Scientist: The target is a DUF4352 domain-containing protein from a Chloroflexota bacterium: MATSQAPAATAAPSLAPEPSQGTALLPDPSADHTIGERIVLSDFFEEQQAAITVVEAIQLRQSDPASGPQFAFLVEIEGLTASIHYNVQQFSMFDDESFEYQPEFGVQQPELEFGDLPKGRKVRGWLTFVGPDSSEYLELQWAPITTDPVFVRVLLP

The starting design is an 87-residue minibinder: NEIEEDVEVIDKKRGDRVRAHIIVDDDGNVDIELISNGDKLSELFKRLLKRLAKRAKKLKGKRRELLKKAIRKLVKTIQAILDARNR

Structure prediction before any mutation:
């Protein structure tokens, strides 16, 4: 009986590989703002402060069913004033029942964090949330201290 | 003729409060006193800044620009507070 098994190459797949990406969330063409739109934020004097685009939104593959599903948004922020401050704590996510979720650490790199962005400069970073088990849509909110908030809606597939 | 603005925002439910007292003289010298108490200050600071901006919009010419500049200095202080508290 030749029961010798395949070469050790099969052992490499059993090493804990990185989680795969996730499922892309979809644009909502009926929403005021959705994926891919460059949105200009103006301060309370109507002077342009920044622009934001949600470049990509995904539901990450859930490796622990007890942890709840994770959602990640890749944002690009462009400075339109001499210096714009951004901070991950200025972001929230809402579901279709208006429950609010706060940013958490995630696996998508680079994470947005915080900084000061000079005029004409751009930064990209990921924002990660643990979110609802089900929802028809999600909204990412950016609420800088100097502007009204903006909301970007995405659909779950 | 100096500009003086004194604005306070209170969350009556939680007791949180923020207050700014701004004095700008005719030469553009700025004196800002900012007092804050509570745990969830970000929304209160935004409401404070909105009220100050409304007051600045009622001014004309140089006085408006002087108060706008003072408000932008206050924004920097508020951002530093919020970054340090992570709130």
């Amino acid at each position: 009986m030749a029961t010798s098994q395949a070469p050790a190459a099969t052992a490499a797949p059993s090493l804990a590989p990185e989680p795969s990406q996730g499922t892309a969330l979809l644009p909502d063409p009926s929403a005021d703002h959705t994926i891919g739109e460059r949105i200009v934020l103006s301060d309370f004097f109507e002077e342009q402060q920044a622009a934001i685009t949600v470049v990509e939104a995904i539901q990450l593959r859930q490796s622990d069913p007890a942890s709840g599903p994770q959602f990640a948004f890749l944002v690009e922020i462009e400075g339109l004033t001499a210096s714009i401050h951004y901070n991950v704590q200025q972001f929230s996510m809402f579901d279709d029942e208006s429950f609010e979720y706060q940013p958490e650490f995630g696996v998508q790199q680079p994470e947005l964090e915080f900084g000061d962005l000079p005029k004409g400069r751009k930064v990209r970073g990921w924002l990660t949330f643990v979110g609802p088990d089900s929802s028809e849509y999600l909204e990412l909110q950016w609420a800088p201290i100097t502007t009204d908030p903006v909301f970007v809606r995405v659909l779950l597939p | 003729n100096e500009i003086e603005e004194d604005v306070e925002v209170i969350d009556k439910k939680r007791g949180d409060r923020v207050r700014a007292h701004i004095i700008v003289d005719d030469d553009g010298n700025v004196d800002i006193e900012l007092i804050s108490n509570g745990d969830k200050l970000s929304e209160l600071f935004k409401r404070l800044l909105k009220r100050l901006a409304k007051r600045a919009k009622k001014l004309k010419g140089k006085r408006r620009e002087l108060l706008k500049k003072a408000i932008r200095k206050l924004v920097k202080t508020i951002q530093a507070i919020l970054d340090a508290r992570n709130r």

Where do they meet?

Colleague: Mostly at two target loops, D43 to E47 and A143 to P149, where hydrophobic F44, F45 and I145 lie among acidic residues. Both binder helices touch these loops, and the binder's second helix and tail reach a polar patch at target H85, N87 and Q89. All structures and outcomes here come from computation, not from measurement.

Scientist: What about K to E at position 46 and K to R at 50, in the binder's first helix?

Colleague: Predicted binding is reduced. Binder K46 lies against target F44 and I145 and hydrogen bonds to the backbone of P144 and T147. Glutamate loses all this and puts a negative charge near target D148. Arginine at 50 keeps lysine's contact with target F44 and its salt bridge to D148, so position 46 is the likelier cause.

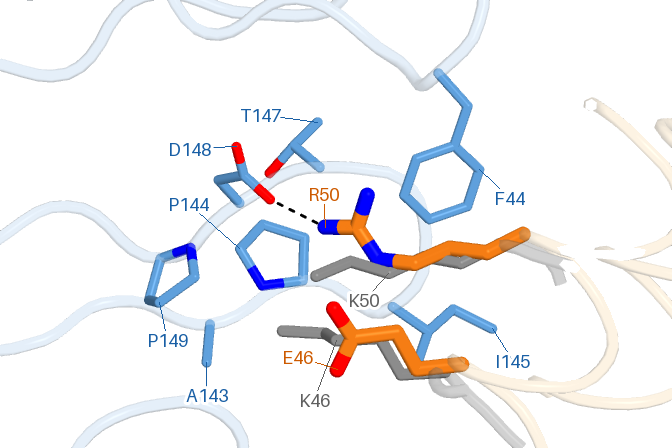
K to E at 46 and K to R at 50 near target F44, I145 and D148, with old side chains gray, new ones orange and target residues blue. Dashes in these pictures mark polar contacts in a single prediction; only those that persist from model to model count as bonds in the text.

Scientist: And K to E at position 46 with A to R at 84, in the second helix?

Colleague: That is expected to reduce affinity greatly. The binder can no longer be placed reliably. Its A84 has no stable target contact to lose, so removing K46 plausibly contributes, though the contacts do not explain the size of the drop.

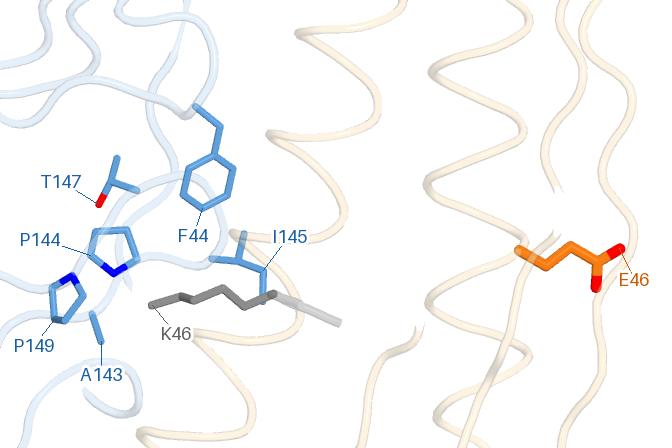
K to E at 46, overlaid on the earlier design's pose, near target F44, P144, I145 and T147.

Scientist: How about F to M at position 45 and K to Y at 68?

Colleague: The pair is expected to hurt. Methionine meets target I145 more fully than phenylalanine does. Tyrosine still touches target F45 and E47 but cannot replace lysine's salt bridge to E47, and binder A56 and K57 come away from target F45. Those losses may outweigh the gain.

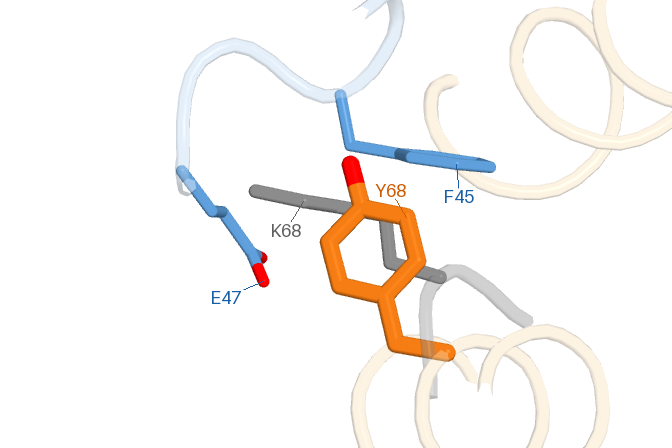
K to Y at 68 beside target F45 and E47.

Scientist: Suppose we make K to I at both positions 46 and 50?

Colleague: Predicted binding falls. Binder I46 only grazes the target and makes no backbone hydrogen bonds, while I50 keeps target F44 but loses the bridge to D148. Lysine seems useful here for both its hydrocarbon stem and its charged tip.

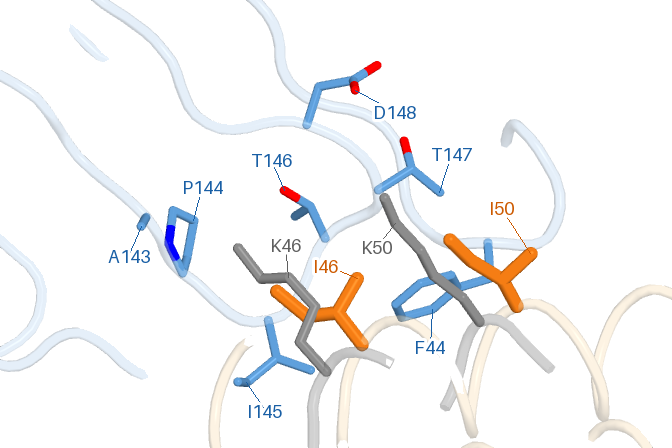
K to I at 46 and 50 near target F44, P144, T147 and D148.

Scientist: What of A to P at position 53, A to V at 56 and Q to W at 79?

Colleague: Predicted binding is sharply reduced, and no dependable complex emerges. In the starting design, both alanines touch target F45, and the glutamine touches target H85 and I145. Proline may distort the helix, or the larger side chains may crowd the interface.

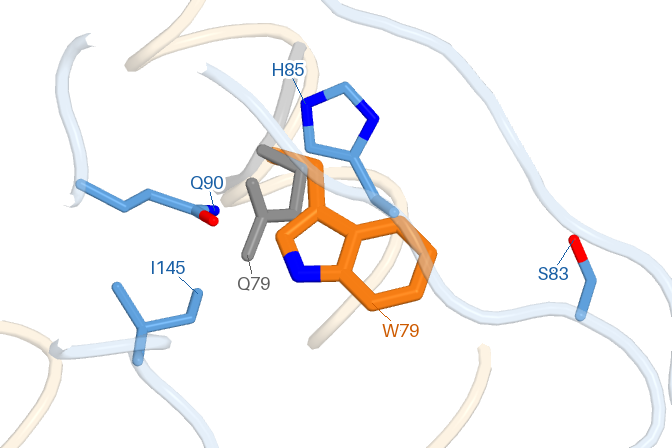
Q to W at 79 near target H85, Q90 and I145.

Scientist: And F to Y at position 45, K to R at 50 and A to P at 53?

Colleague: This variant is expected to reduce affinity. Tyrosine loses a faint contact with target I145, arginine preserves lysine's contacts, and proline touches target F44 as well as F45. Binder K46, though unmutated, loses its backbone hydrogen bonds and its contact with target F44, perhaps because proline disturbs the first helix.

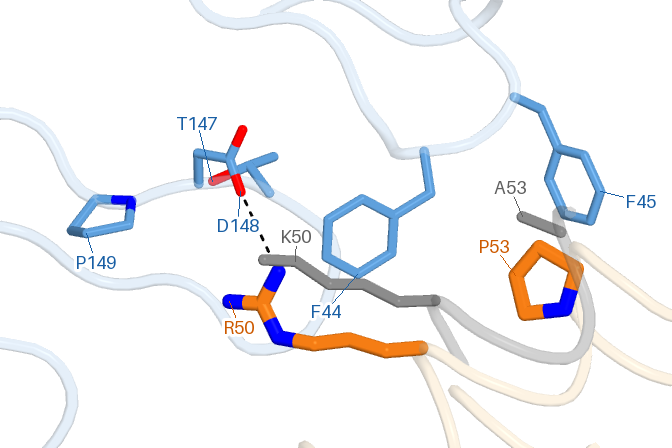
K to R at 50 and A to P at 53 near target F44, F45 and D148.

Scientist: In the second helix, what about Q to R at position 79 and L to P at 82?

Colleague: They are expected to hurt. Arginine keeps target H85, but neither position now reaches I145, and binder D83 loses its hydrogen bonds to target H85 and N87. Proline lacks the backbone hydrogen a helix uses, so it may unsettle its neighbor.

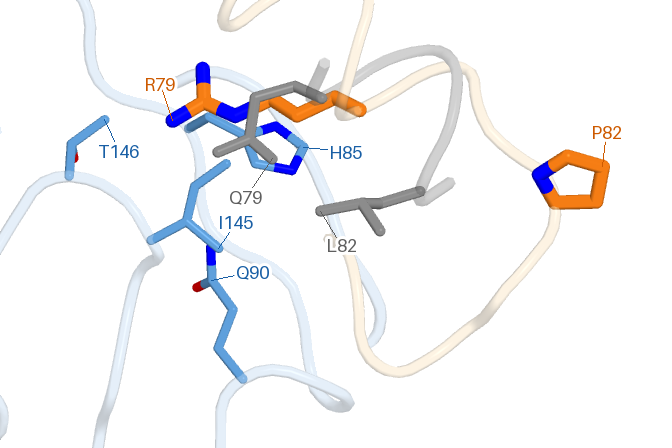
Q to R at 79 and L to P at 82 near target H85 and I145.

Scientist: How do K to M at position 68 and N to G at 86 fare?

Colleague: Predicted binding is improved, making this the incumbent on which later mutations are built. Methionine rests against target F45 and E47 without the salt bridge, and glycine retains little of asparagine's contact with target Q89. Binder L49 gains target F45 as A56 and K57 leave it, and K57 trades a hydrogen bond to the target's F44 backbone for a salt bridge to its E46. This rearrangement may be the benefit, but neither mutation can be credited alone.

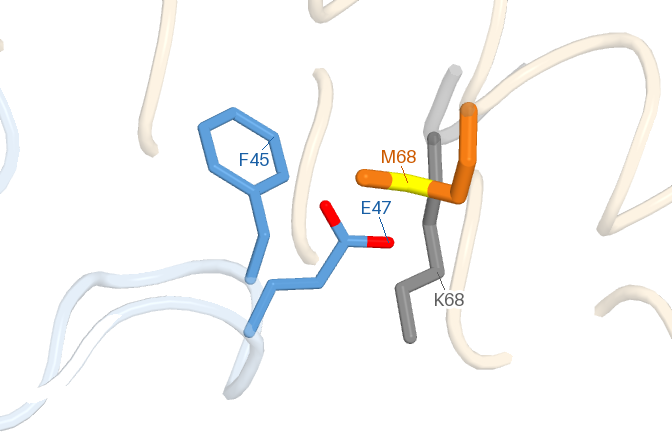
K to M at 68 beside target F45 and E47.

Scientist: What about L to Y at position 49 and M to Y at 68?

Colleague: A large loss of affinity is expected. Binder L49 spans target F45 and I145, whereas tyrosine meets I145 and T146. Binder Y68 keeps target F45 and hydrogen bonds to E47, but the binder's K57 salt bridge goes, as does some packing by its F45 and K46. The rings may be too bulky for the existing fit.

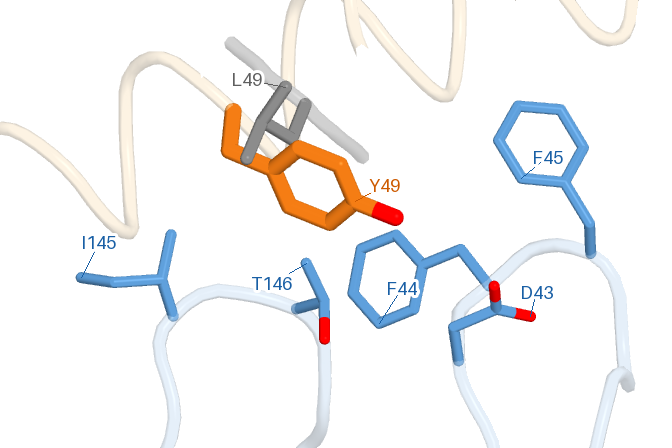
L to Y at 49 near target F45, I145 and T146.

Scientist: And L to D at position 49 with K to R at 50?

Colleague: Predicted binding is reduced, and the binder sits differently. Aspartate leaves target F45 and hydrogen bonds to H85, N87 and Q90, while arginine pairs with target D116 instead of D148. A charge probably suits leucine's hydrophobic surroundings poorly.

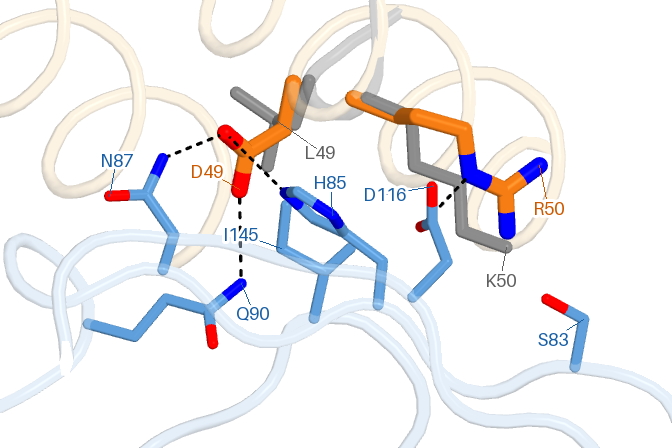
L to D at 49 and K to R at 50, with the old binder overlaid on the new pose, near target H85, N87, Q90 and D116.

Scientist: Consider L to M at position 52, K to Y at 57 and D to N at 83.

Colleague: Together they are expected to hurt badly, leaving the binder's placement uncertain. In the incumbent, L52 brushes target F45, K57 pairs with target E46, and D83 hydrogen bonds to target H85 and N87. Removing both charges may loosen separate parts of the interface.

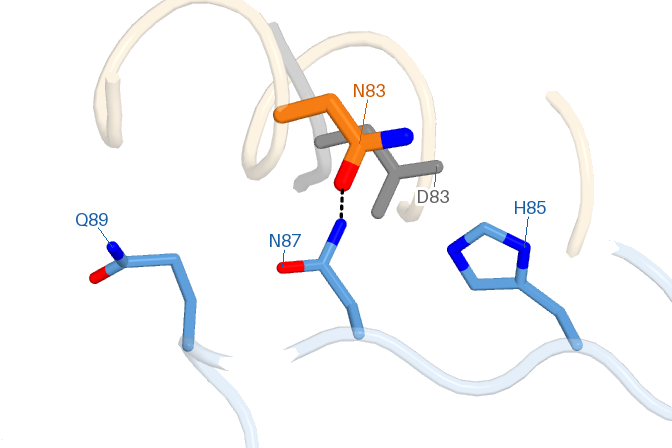
D to N at 83 near target H85, N87 and Q89.

Scientist: What happens with L to F at position 49 and Q to F at 79?

Colleague: Expected affinity drops. Both rings keep the old contacts and add target T146, but binder V75 loses T146, binder F45 loses target I145, and binder K46 loses its hydrogen bond to target P144. The added bulk appears to displace useful neighbors.

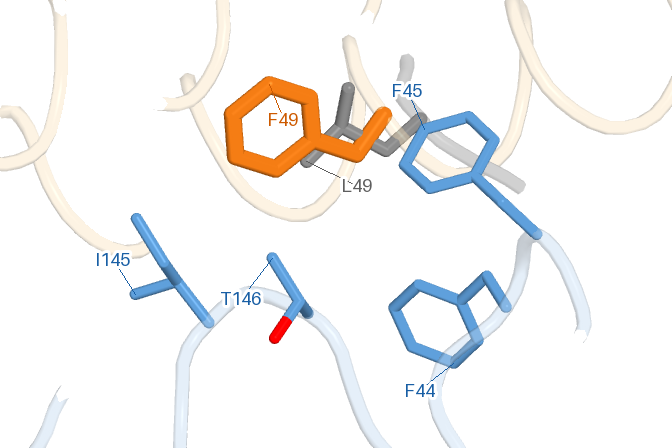
L to F at 49 near target F45, I145 and T146.

Scientist: How about A to I at position 53 and R to Y at 87, in the tail?

Colleague: Predicted binding is reduced. Tyrosine lies against target Q89, which arginine only skims, and hydrogen bonds to it through the backbone. Isoleucine keeps target F44 and F45, but binder L49 loses target F45 and binder M68 loses target E47. The larger residue at 53 may shift the packing.

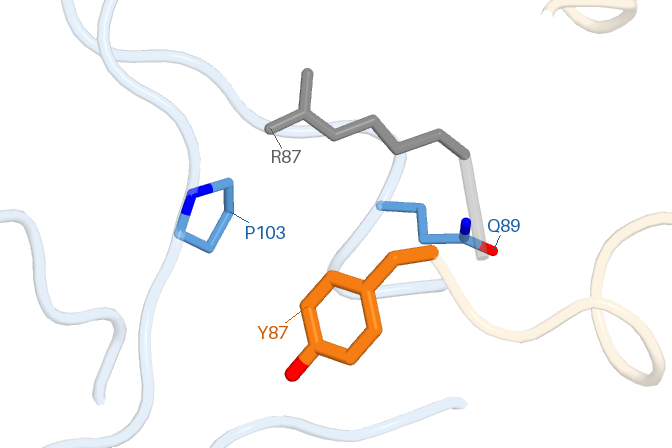
R to Y at 87, with the old binder overlaid on the new pose, near target Q89 and P103.

Scientist: And R to Y at position 72 with Q to N at 79?

Colleague: This pair is expected to enhance affinity and becomes the incumbent. Position 72 exchanges a salt bridge to target E47 for a hydrogen bond to D43 and packing against F45 and Q48. Asparagine keeps target H85. A ring with a hydroxyl plausibly suits this mixed surface, though its effect is not isolated.

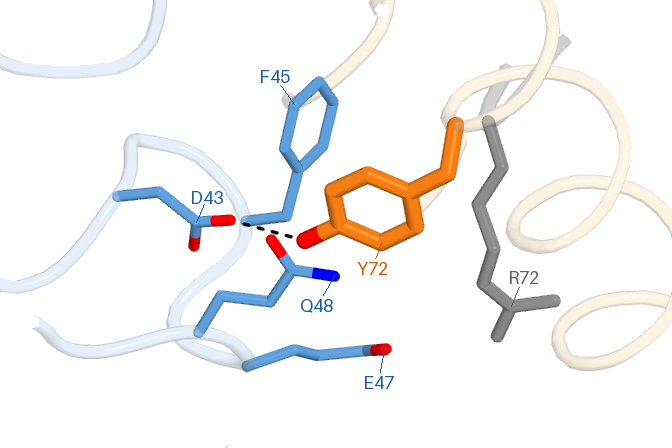
R to Y at 72 among target D43, F45, E47 and Q48.

Scientist: What of V to P at position 30, I to V at 71 and R to Y at 87?

Colleague: They are expected to help, and all pass into the incumbent. Position 30, in a binder strand, has no stable target contact either way. Valine keeps target F45, which binder L52 now engages and Y72 leaves. The new tyrosine lies across target N87, Q89 and Q90 and hydrogen bonds to Q90. That may secure the tail, but the same mutation appears in a losing variant, so its partners matter.

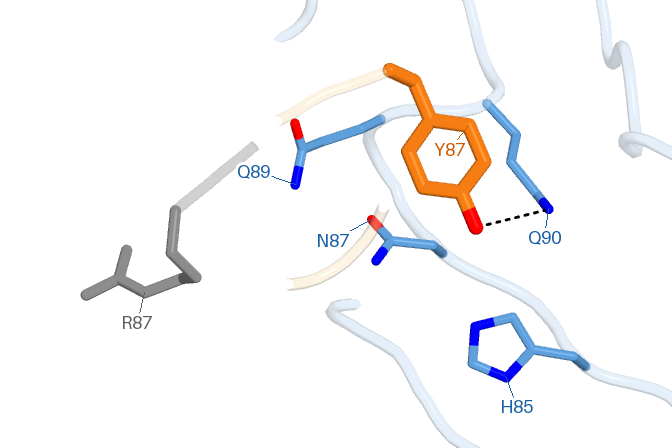
R to Y at 87, with the old binder overlaid on the new pose, near target N87, Q89 and Q90.

Scientist: And L to K at position 49 with V to I at 71?

Colleague: Predicted binding is greatly reduced, with no trustworthy placement. Isoleucine at 71 sits against target F45 in an earlier incumbent, so suspicion falls on lysine, which brings a charge to where leucine meets target F45 and I145.

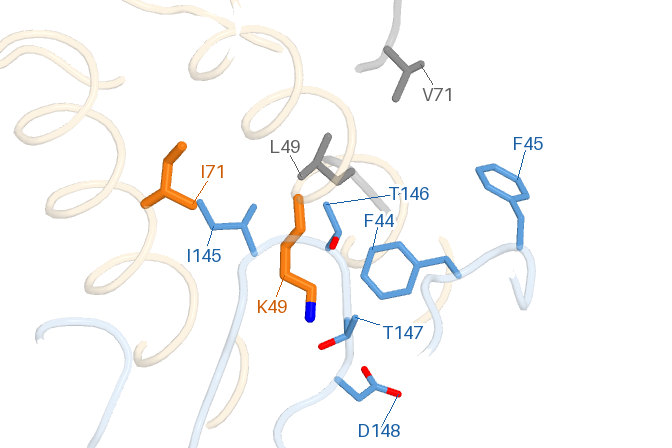
L to K at 49 and V to I at 71 near target F44, F45 and I145.

Scientist: Which design is best overall?

Colleague: The incumbent carrying P30, M68, V71, Y72, N79, G86 and Y87, whose predicted binding is much improved over the start: NEIEEDVEVIDKKRGDRVRAHIIVDDDGNPDIELISNGDKLSELFKRLLKRLAKRAKKLKGKRRELLMKAVYKLVKTINAILDARGY

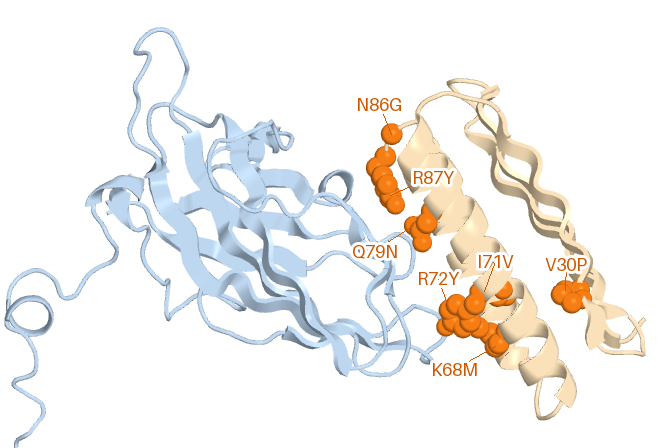
The final complex, with the target pale blue, the binder pale orange and side chains that differ from the start as orange spheres.

Scientist: So what does this target want from a binder?

Colleague: The predictions favor modestly sized hydrophobic side chains around target F44, F45 and I145, notably binder L49, supported by L52, A53, M68 and V71. They favor lysine at 46 to reach the target backbone and a positive residue at 50 to pair with target D148. At the polar edges, the favored design uses Y72 against target D43, D83 against target H85 and N87, and Y87 against target Q90.

Since the mutations come in groups, individual preferences remain inferences. Still, the predictions argue against charged or aromatic residues at 49, replacing lysine at 46, tyrosine at 68, extra bulk at 53, and proline within the contacting helices.